The target is a DUF2914 domain-containing protein from Acetobacteraceae.

Target sequence: MQPKLRTARMTVYLADGEPSFTEECHVRLNPSTNGLEVIYTDHNGQEVAYQGAERGPGHWRLRCPQNGGEASLHAFPGSLIYEGWWVECGIEGMWRIAIDAESE

Starting nanobody, numbered sequentially like the target: QVQLVETGGGLVQPGGSLRLSCTASGFISGSLADTWYRQAPGKQRELVAVIFHRNGITNYTDSVRGRFTISRDNTKNMVYLQMNSLKPEDTAVYYCNVDNSGSWGQGTQVTVSS

Predicted starting complex, target first:
């Protein structure tokens, strides 16, 4: 079984009350380790990759080596929605990541 | 490093209520979320509820929505799961977890018997 990169829509909610926005991202679940990777392109054109191990079924703690960011993401049984809290360089907020159903 | 102790389980009739408690001790600095899981006999452990530390927002699996409430007491470093309108299908061992730990406690048995 090969890990598959899935296209998704990521809505970013900032804790400081700025308006939310949505962008494309890609999500990979490693079938052998159940590790999770979330990849997107930031406003400067740089690739950002958060990755990490499963803490329990459907719950991951992720890190981004490029900027030191951290995130806690979860997906409930049967859901294509990954949600969680992130912290990056003193800024924090929530993500809602919806896997594109058409890419199944 | 993180030690988790779940309490509050027991035997209850359908429609009844239980309040589970979780004490997390050890090094938990930097944790962003606490969770409750459950595992019924012969099934995989499944995520039930999540609470985020920074803003207290909660989320639940569909089968418990409107019946279960996760909450947190930051001063005591305690996490709770209030379970109302219990059903036989809620019978399971319940476990808490924190997002910066890979360890599990012993869990607490909840049995809902008609």
């Amino acid at each position: 079984m090969q890990p598959k990169l899935r296209t998704a829509r990521m809505t970013v909610y900032l804790a400081d009350g700025e308006p939310s926005f949505t962008e494309e991202c890609h999500v990979r679940l490693n079938p052998s380790t159940n590790g999770l990777e979330v990849i997107y392109t930031d406003h400067n054109g740089q690739e950002v990759a958060y990755q990490g191990a499963e803490r329990g079924p459907g719950h991951w703690r992720l890190r981004c080596p490029q900027n030191g960011g951290e995130a806690s993401l979860h997906a409930f049984p049967g859901s294509l929605i990954y949600e969680g809290w992130w912290v990056e360089c003193g800024i924090e907020g929530m993500w809602r990541i919806a896997i594109d159903a058409e890419s199944e | 490093q993180v030690q988790l102790v779940e309490t509050g389980g027991g035997l209850v009739q359908p429609g009844g209520s239980l309040r589970l408690s979780c004490t997390a001790s050890g090094f938990i600095s930097g944790s962003l979320a606490d969770t409750w899981y459950r595992q019924a006999p012969g099934k995989q452990r499944e995520l039930v509820a999540v609470i985020f530390h920074r803003n207290g927002i909660t989320n639940y699996t569909d089968s418990v929505r409107g019946r279960f409430t996760i909450s947190r007491d930051n001063t005591k470093n305690m996490v709770y799961l209030q379970m109302n309108s219990l059903k036989p299908e809620d019978t399971a061992v319940y476990y808490c977890n924190v997002d910066n730990s890979g360890s599990w406690g012993q869990g607490t048995q909840v049995t809902v018997s008609s």

All structures and binding outcomes described here are computational predictions, not measurements.

The starting nanobody is the first template, and the first design mutates its Gly30 to Ile, Ser31 to Asp, Leu32 to Phe and Asn97 to Asp. In CDR1, the Gly30 backbone hydrogen-bonds to target Arg61, Ser31 grazes that arginine, and Leu32 lies against target Arg61, Ala71 and Ser72. Asn97, in CDR3, brushes target Arg55. Applied to the template, these mutations are predicted to strongly disfavor binding. The nanobody docks differently, with Phe32 on target Arg61, Glu70 and Trp85 and the other three making no lasting contact.

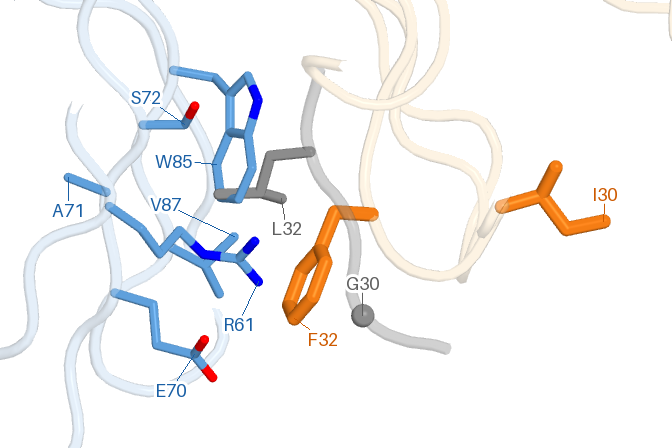
Leu32 to Phe and Gly30 to Ile near target Arg61, Ser72 and Trp85, with old side chains gray, new ones orange and target residues blue. Only one of the repeated predictions is pictured each time, with dashes for its possible hydrogen bonds; only those that persist from model to model count as bonds in the text.

The next design changes Gly30 to His and, in CDR2, Val50 to Tyr, Arg54 to Ala and Asn55 to Ser. Val50 rests on target His74, while Arg54 and Asn55 both meet target Trp85, and Arg54 forms a salt bridge with target Glu92. This variant will presumably bind much more weakly than the template. No reliable pose emerges; losing the salt bridge and crowding target His74 are both plausible causes.

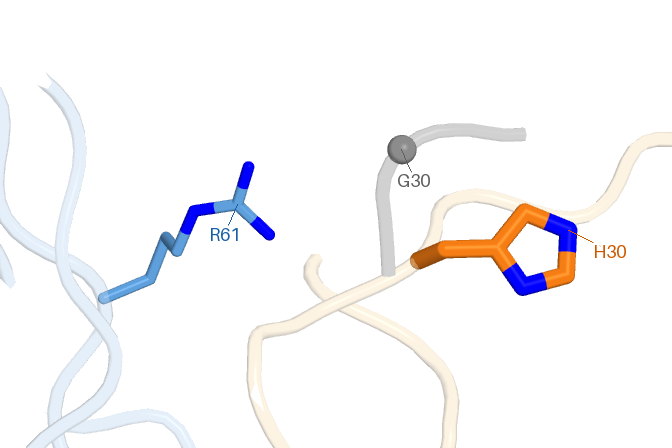
Gly30 to His by target Arg61, overlaid on the template's pose.

Phe52 to Thr alters a CDR2 residue whose ring sits against target His74, Gly84, Trp85 and Met94. The mutation is a predicted loss for binding. Of those four partners, threonine keeps only Trp85, and the nanobody's Arg54 slips off that tryptophan. New contacts from Leu32 to target Glu70 and Ile57 to target Trp85 apparently cannot replace a ring that covers the whole patch.

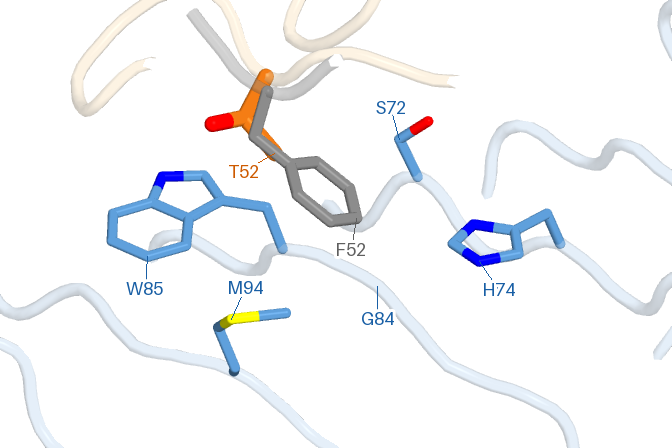
Phe52 to Thr among target His74, Gly84, Trp85 and Met94.

Another design combines Phe52 to Tyr with three CDR3 mutations: Asn97 to Tyr, Asp99 to Asn and Ser101 to Glu. Asn97 and Ser101 only skim target Arg55. Asp99 forms a salt bridge with target Arg61, a hydrogen bond with target Ser72 and a backbone hydrogen bond with target Arg55. In the model, this variant looks like a far worse binder than the template. Its placement is uncertain. Asparagine cannot form the salt bridge, which may matter, but the four effects cannot be separated.

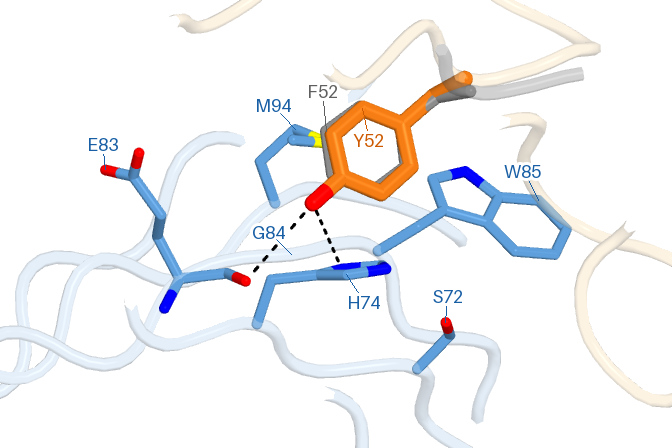
Phe52 to Tyr near target His74, Glu83 and Trp85.

Ala33 to Leu, Asn97 to Leu, Val98 to Ile and Ser101 to Lys enlarge four lightly engaged residues. Ala33, in CDR1, grazes target His59 and Ser72, Val98 grazes target His59, and the other two lie by target Arg55. The set is computed to disfavor binding heavily. The pose shifts, none of the new residues holds a contact, and framework Leu47 leaves target His74. Light contact need not mean spare room.

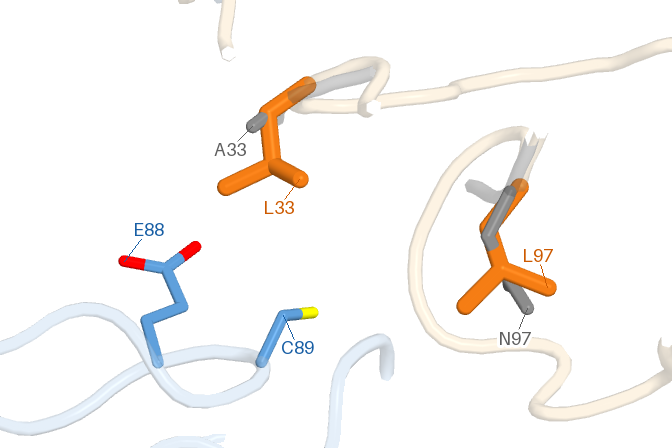
Ala33 to Leu and Asn97 to Leu with target Glu88 and Cys89, the template overlaid on the new pose.

Phe52 to Tyr is next joined by Arg54 to Ser, Asp99 to Leu and Ser101 to Gly. The old residues supply the ring on target Trp85, the salt bridges to target Glu92 and Arg61, and a faint contact with target Arg55. Much weaker binding than the template's is expected. The model finds no convincing arrangement, perhaps because both charge pairs are removed at once.

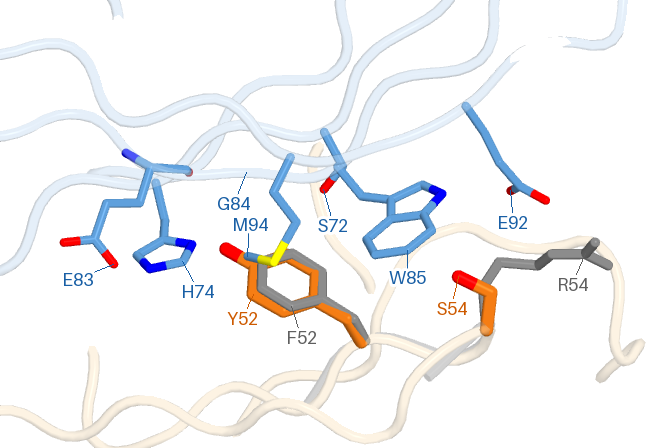
Phe52 to Tyr and Arg54 to Ser near target His74, Trp85 and Glu92, overlaid on the template's pose.

The following design carries Leu32 to Arg, Ala33 to Arg, Arg54 to Tyr and Asp99 to Glu. The first two positions adjoin target Ser72, and the others hold the salt bridges. The combination is a large predicted loss for binding, and no trustworthy complex results. Added positive charge near target Arg61 could be repulsive, and tyrosine cannot pair ionically with target Glu92.

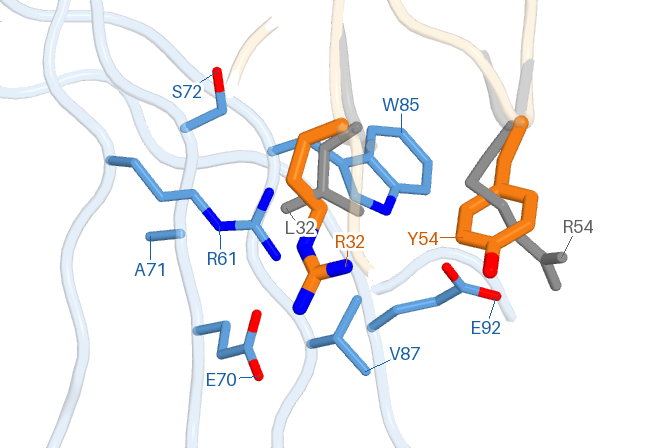
Leu32 to Arg and Arg54 to Tyr near target Arg61, Trp85 and Glu92, overlaid on the template's pose.

Ala33 to Ser adds a hydroxyl where the nanobody lightly meets target His59 and Ser72. Computationally, the variant looks like neither a better nor a worse binder than the template. Serine hydrogen-bonds to target Ser72, but that bond may only repay the cost of taking the hydroxyl out of water. Alanine stays.

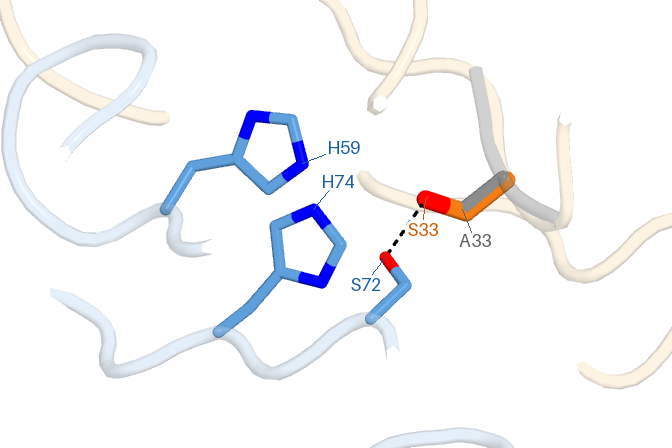
Ala33 to Ser beside target His59, Ser72 and His74.

Ser31 to Gln lengthens a side chain at the fringe of target Arg61. Applied to the template, it is predicted to be binding-neutral. Glutamine makes the same marginal contact, suggesting that its extra length goes unused, and it is not adopted.

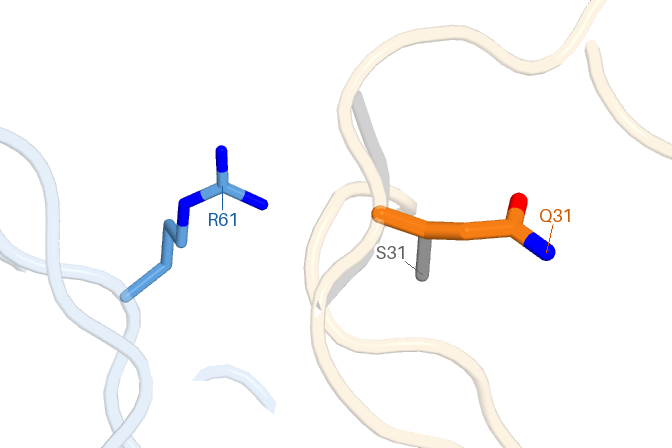
Ser31 to Gln near target Arg61.

Asp99 to Trp replaces only the residue that bonds to target Arg55, Arg61 and Ser72. This variant will presumably bind far more weakly than the template. It has no dependable pose. The single mutation shows that position 99 is sensitive, probably because a bulky neutral ring both forfeits the salt bridge and overfills a polar site.

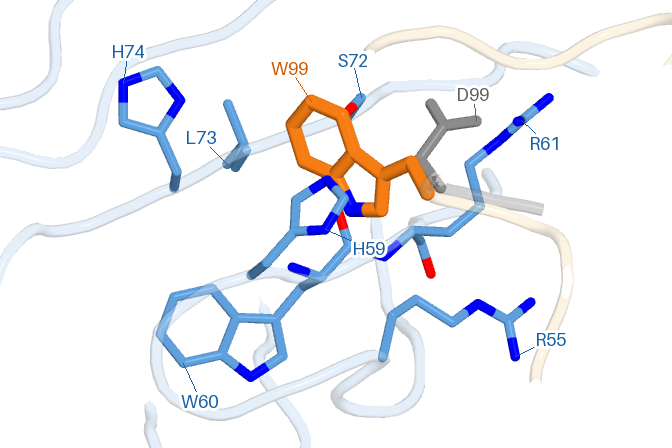
Asp99 to Trp near target Arg55, Arg61 and Ser72, overlaid on the template's pose.

Val98 to Thr exchanges a methyl for a hydroxyl in a CDR3 residue that just reaches target His59. The mutation is a predicted gain for binding. Threonine brushes target Arg55 as well as His59, which is too little to explain the result. This design becomes the template.

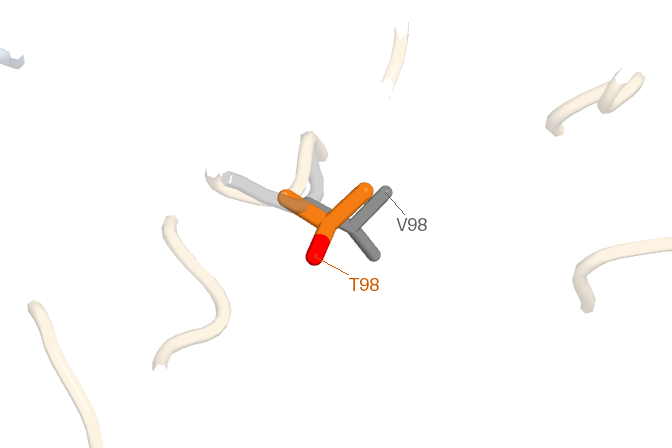
Val98 to Thr, with no target residue close enough to be drawn.

Onto it go Phe52 to Tyr, Ile57 to Val, Asn59 to Glu and Ser101 to Asp. Phe52 covers the patch around target Trp85, Ile57 contacts target Met94, and Ser101 skims target Arg55. Asn59, in CDR2, hydrogen-bonds to target His74 and Glu83 and rests on target Phe76. In the model, the variant looks like a better binder than the template.

Tyr52 keeps the ring's contacts, reaches target Ser72, and hydrogen-bonds to target His74 and the backbone of target Glu83. Glu59 lies on target His74 and Phe76, but gives up the hydrogen bonds and sits close to the like charge of target Glu83. Val57 and Asp101 hardly touch the target, and Arg54 packs less against target Glu92 while keeping its salt bridge. Tyrosine is an attractive explanation, although it is not isolated here and also appears in two poorly rated designs above. All four mutations pass into the new template.

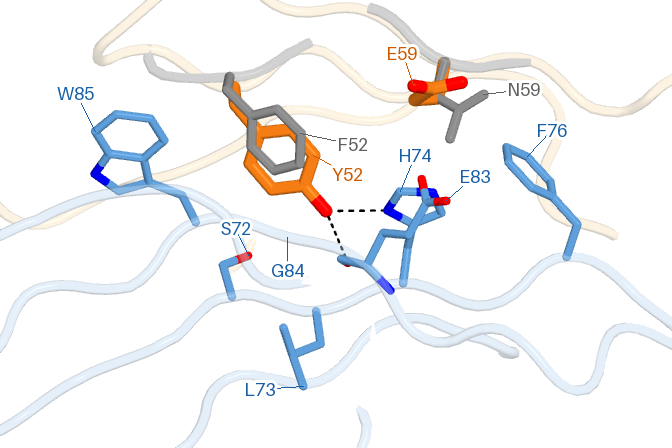
Phe52 to Tyr and Asn59 to Glu near target His74, Phe76, Glu83 and Trp85.

Leu32 to Phe now appears alone, replacing the leucine on target Arg61, Ala71 and Ser72. It is computed to be binding-neutral. The ring keeps those partners and adds target Glu70, Trp85 and Val87, so a wider footprint does not guarantee a better prediction. Leucine is retained.

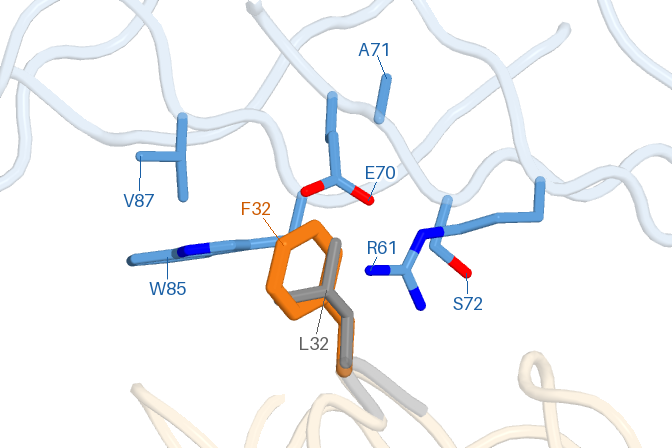
Leu32 to Phe among target Arg61, Glu70, Ser72, Trp85 and Val87.

A further design makes Ser31 to Asn, Leu32 to Tyr, Tyr52 to Phe and Asn55 to Tyr. The first two positions border target Arg61, Tyr52 bonds to target His74 and Glu83, and Asn55 leans on target Trp85. Binding is expected to be much weaker than the template's. Tyr55 gains a hydrogen bond to target Glu92, but Phe52 lacks the hydroxyl's bonds, and positions 32, 52 and 99 all lose packing against target Ser72. These central losses may outweigh the gain at the edge.

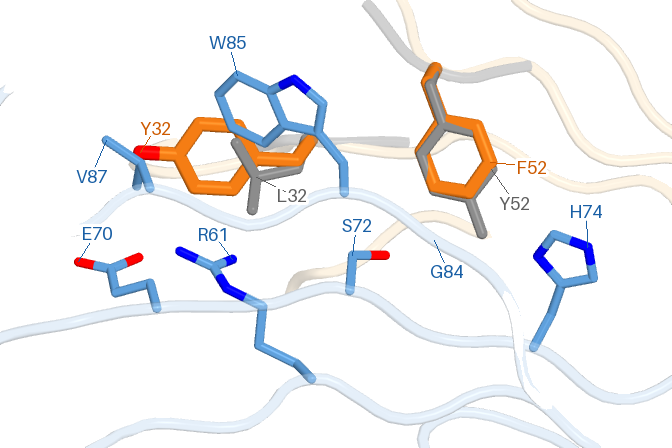
Tyr52 to Phe and Leu32 to Tyr near target Arg61, Ser72, His74 and Trp85.

Ser31 to Asn and Tyr52 to Phe recur with Asn55 to Gly and Asp99 to Trp, affecting contacts with target Arg61, Ser72, His74 and Trp85. The set is a large predicted loss for binding. The nanobody adopts another pose, with Trp99 on target Gly84, Trp85 and Met94, and Phe52 displaced to target Ala15, Gly93 and Met94. Given its effect alone, Trp99 is the leading suspect.

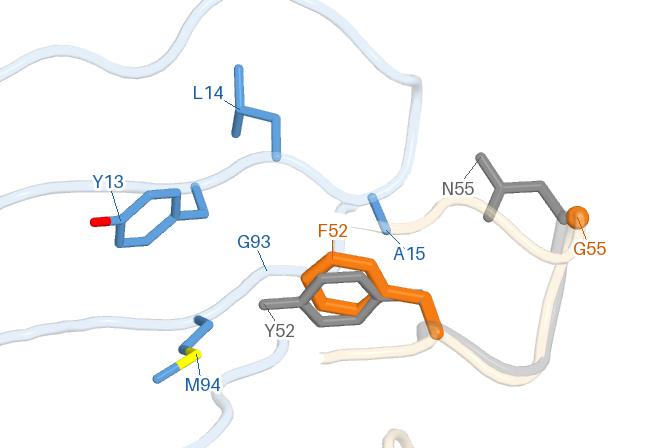
Tyr52 to Phe and Asn55 to Gly with target Ala15, Gly93 and Met94, the template overlaid on the new pose.

Next come Ser31 to Ala, Val50 to Ile, Tyr52 to Ser and Arg54 to Ile. Ser31 grazes target Arg61, Val50 and Tyr52 contact target His74, and Arg54 pairs with target Glu92. The modelled variant looks like a worse binder than the template. Both isoleucines pack more widely, including on target Trp85, but Ser52 touches only that tryptophan and the salt bridge to target Glu92 is gone. As with threonine, a small residue at 52 probably leaves the patch underfilled.

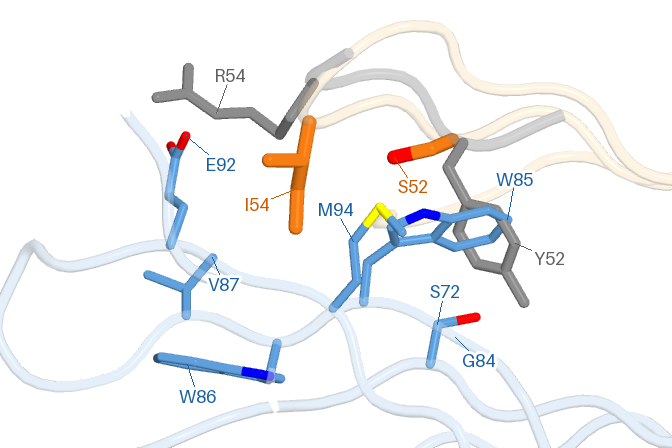
Tyr52 to Ser and Arg54 to Ile near target Trp85, Val87, Glu92 and Met94.

Another design changes Ala33 to Ile, Thr35 to Lys, Asn55 to Tyr and Asn100 to His. Ala33 and Thr35 of CDR1 face target His59, Asn55 meets target Trp85, and Asn100 of CDR3 brushes target Arg55 and Arg61. These mutations are predicted to disfavor binding sharply. No pose is well defined, possibly because the larger residues crowd target His59.

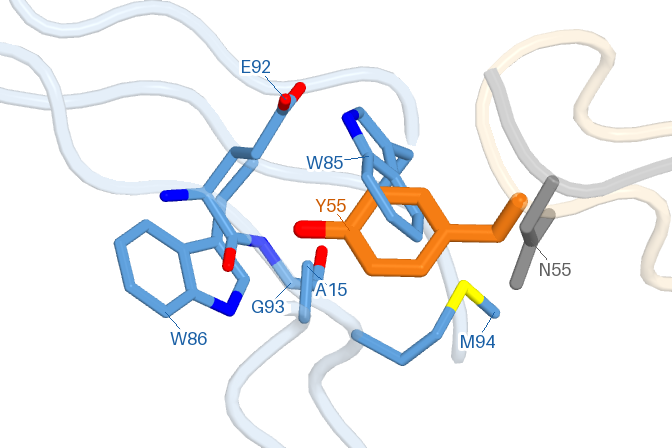
Asn55 to Tyr near target Ala15, Trp85 and Glu92, overlaid on the template's pose.

Ser31 to Asp, Thr35 to Ser, Val50 to Ser and Asp99 to Glu alter the contacts with target Arg61, His59, His74 and Ser72. The variant will presumably bind much more weakly than the template. The model cannot place it with confidence. The serines offer less packing surface, and glutamate, though still negative, may be too long for aspartate's network of bonds.

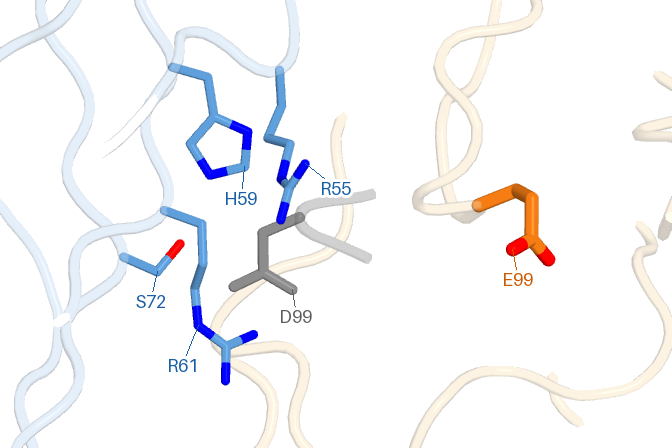
Asp99 to Glu near target Arg55, Arg61 and Ser72, overlaid on the template's pose.

Ala33 to His puts a ring where a methyl grazes target His59 and Ser72. It is a large predicted loss for binding. Histidine packs against and hydrogen-bonds to both, yet Thr35 leaves target His59, framework Tyr37 loses its bond to the backbone of target Gly56, and Tyr52 leaves target Ser72. Since serine is tolerated, the likely problem is bulk that pries neighboring contacts apart.

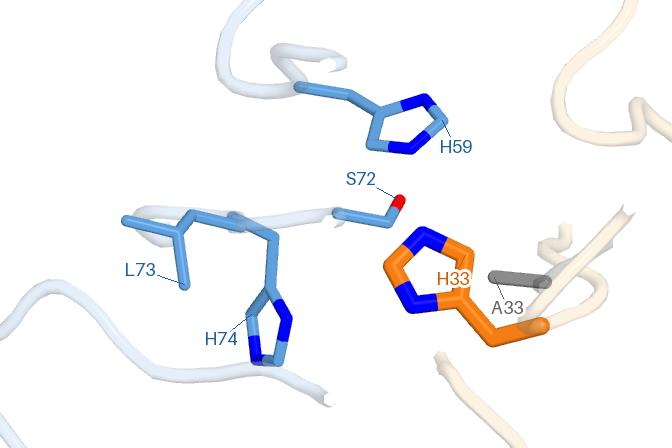
Ala33 to His beside target His59, Ser72 and His74.

The best design is therefore the template carrying Phe52 to Tyr, Ile57 to Val, Asn59 to Glu, Val98 to Thr and Ser101 to Asp. It has a confidently modelled interface and is predicted to bind far better than the starting nanobody.

Final sequence: QVQLVETGGGLVQPGGSLRLSCTASGFISGSLADTWYRQAPGKQRELVAVIYHRNGVTEYTDSVRGRFTISRDNTKNMVYLQMNSLKPEDTAVYYCNTDNDGSWGQGTQVTVSS

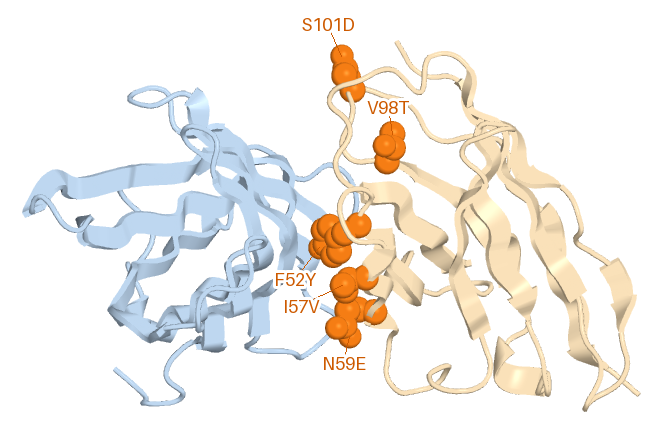
The final complex, with the target pale blue, the nanobody pale orange and side chains that differ from the start as orange spheres.

Against this target, the predictions favor an aromatic ring at nanobody position 52, covering target His74, Gly84, Trp85 and Met94; the best design uses tyrosine, which also hydrogen-bonds there. They favor Asp99 facing target Arg61 and Ser72, a small residue at 33, threonine over valine at 98, and leucine or phenylalanine at 32. Arg54 opposite target Glu92, Gly30, Thr35 and Val50 seem worth keeping, although they change only in groups. Framework Tyr37, Leu47, Thr61 and Trp104, never mutated, complete the interface on target Gly56, Pro57, His74 and Phe76. The predictions argue against shrinking position 52, adding bulk at 33, replacing Asp99, and gaining new contacts at the expense of established ones.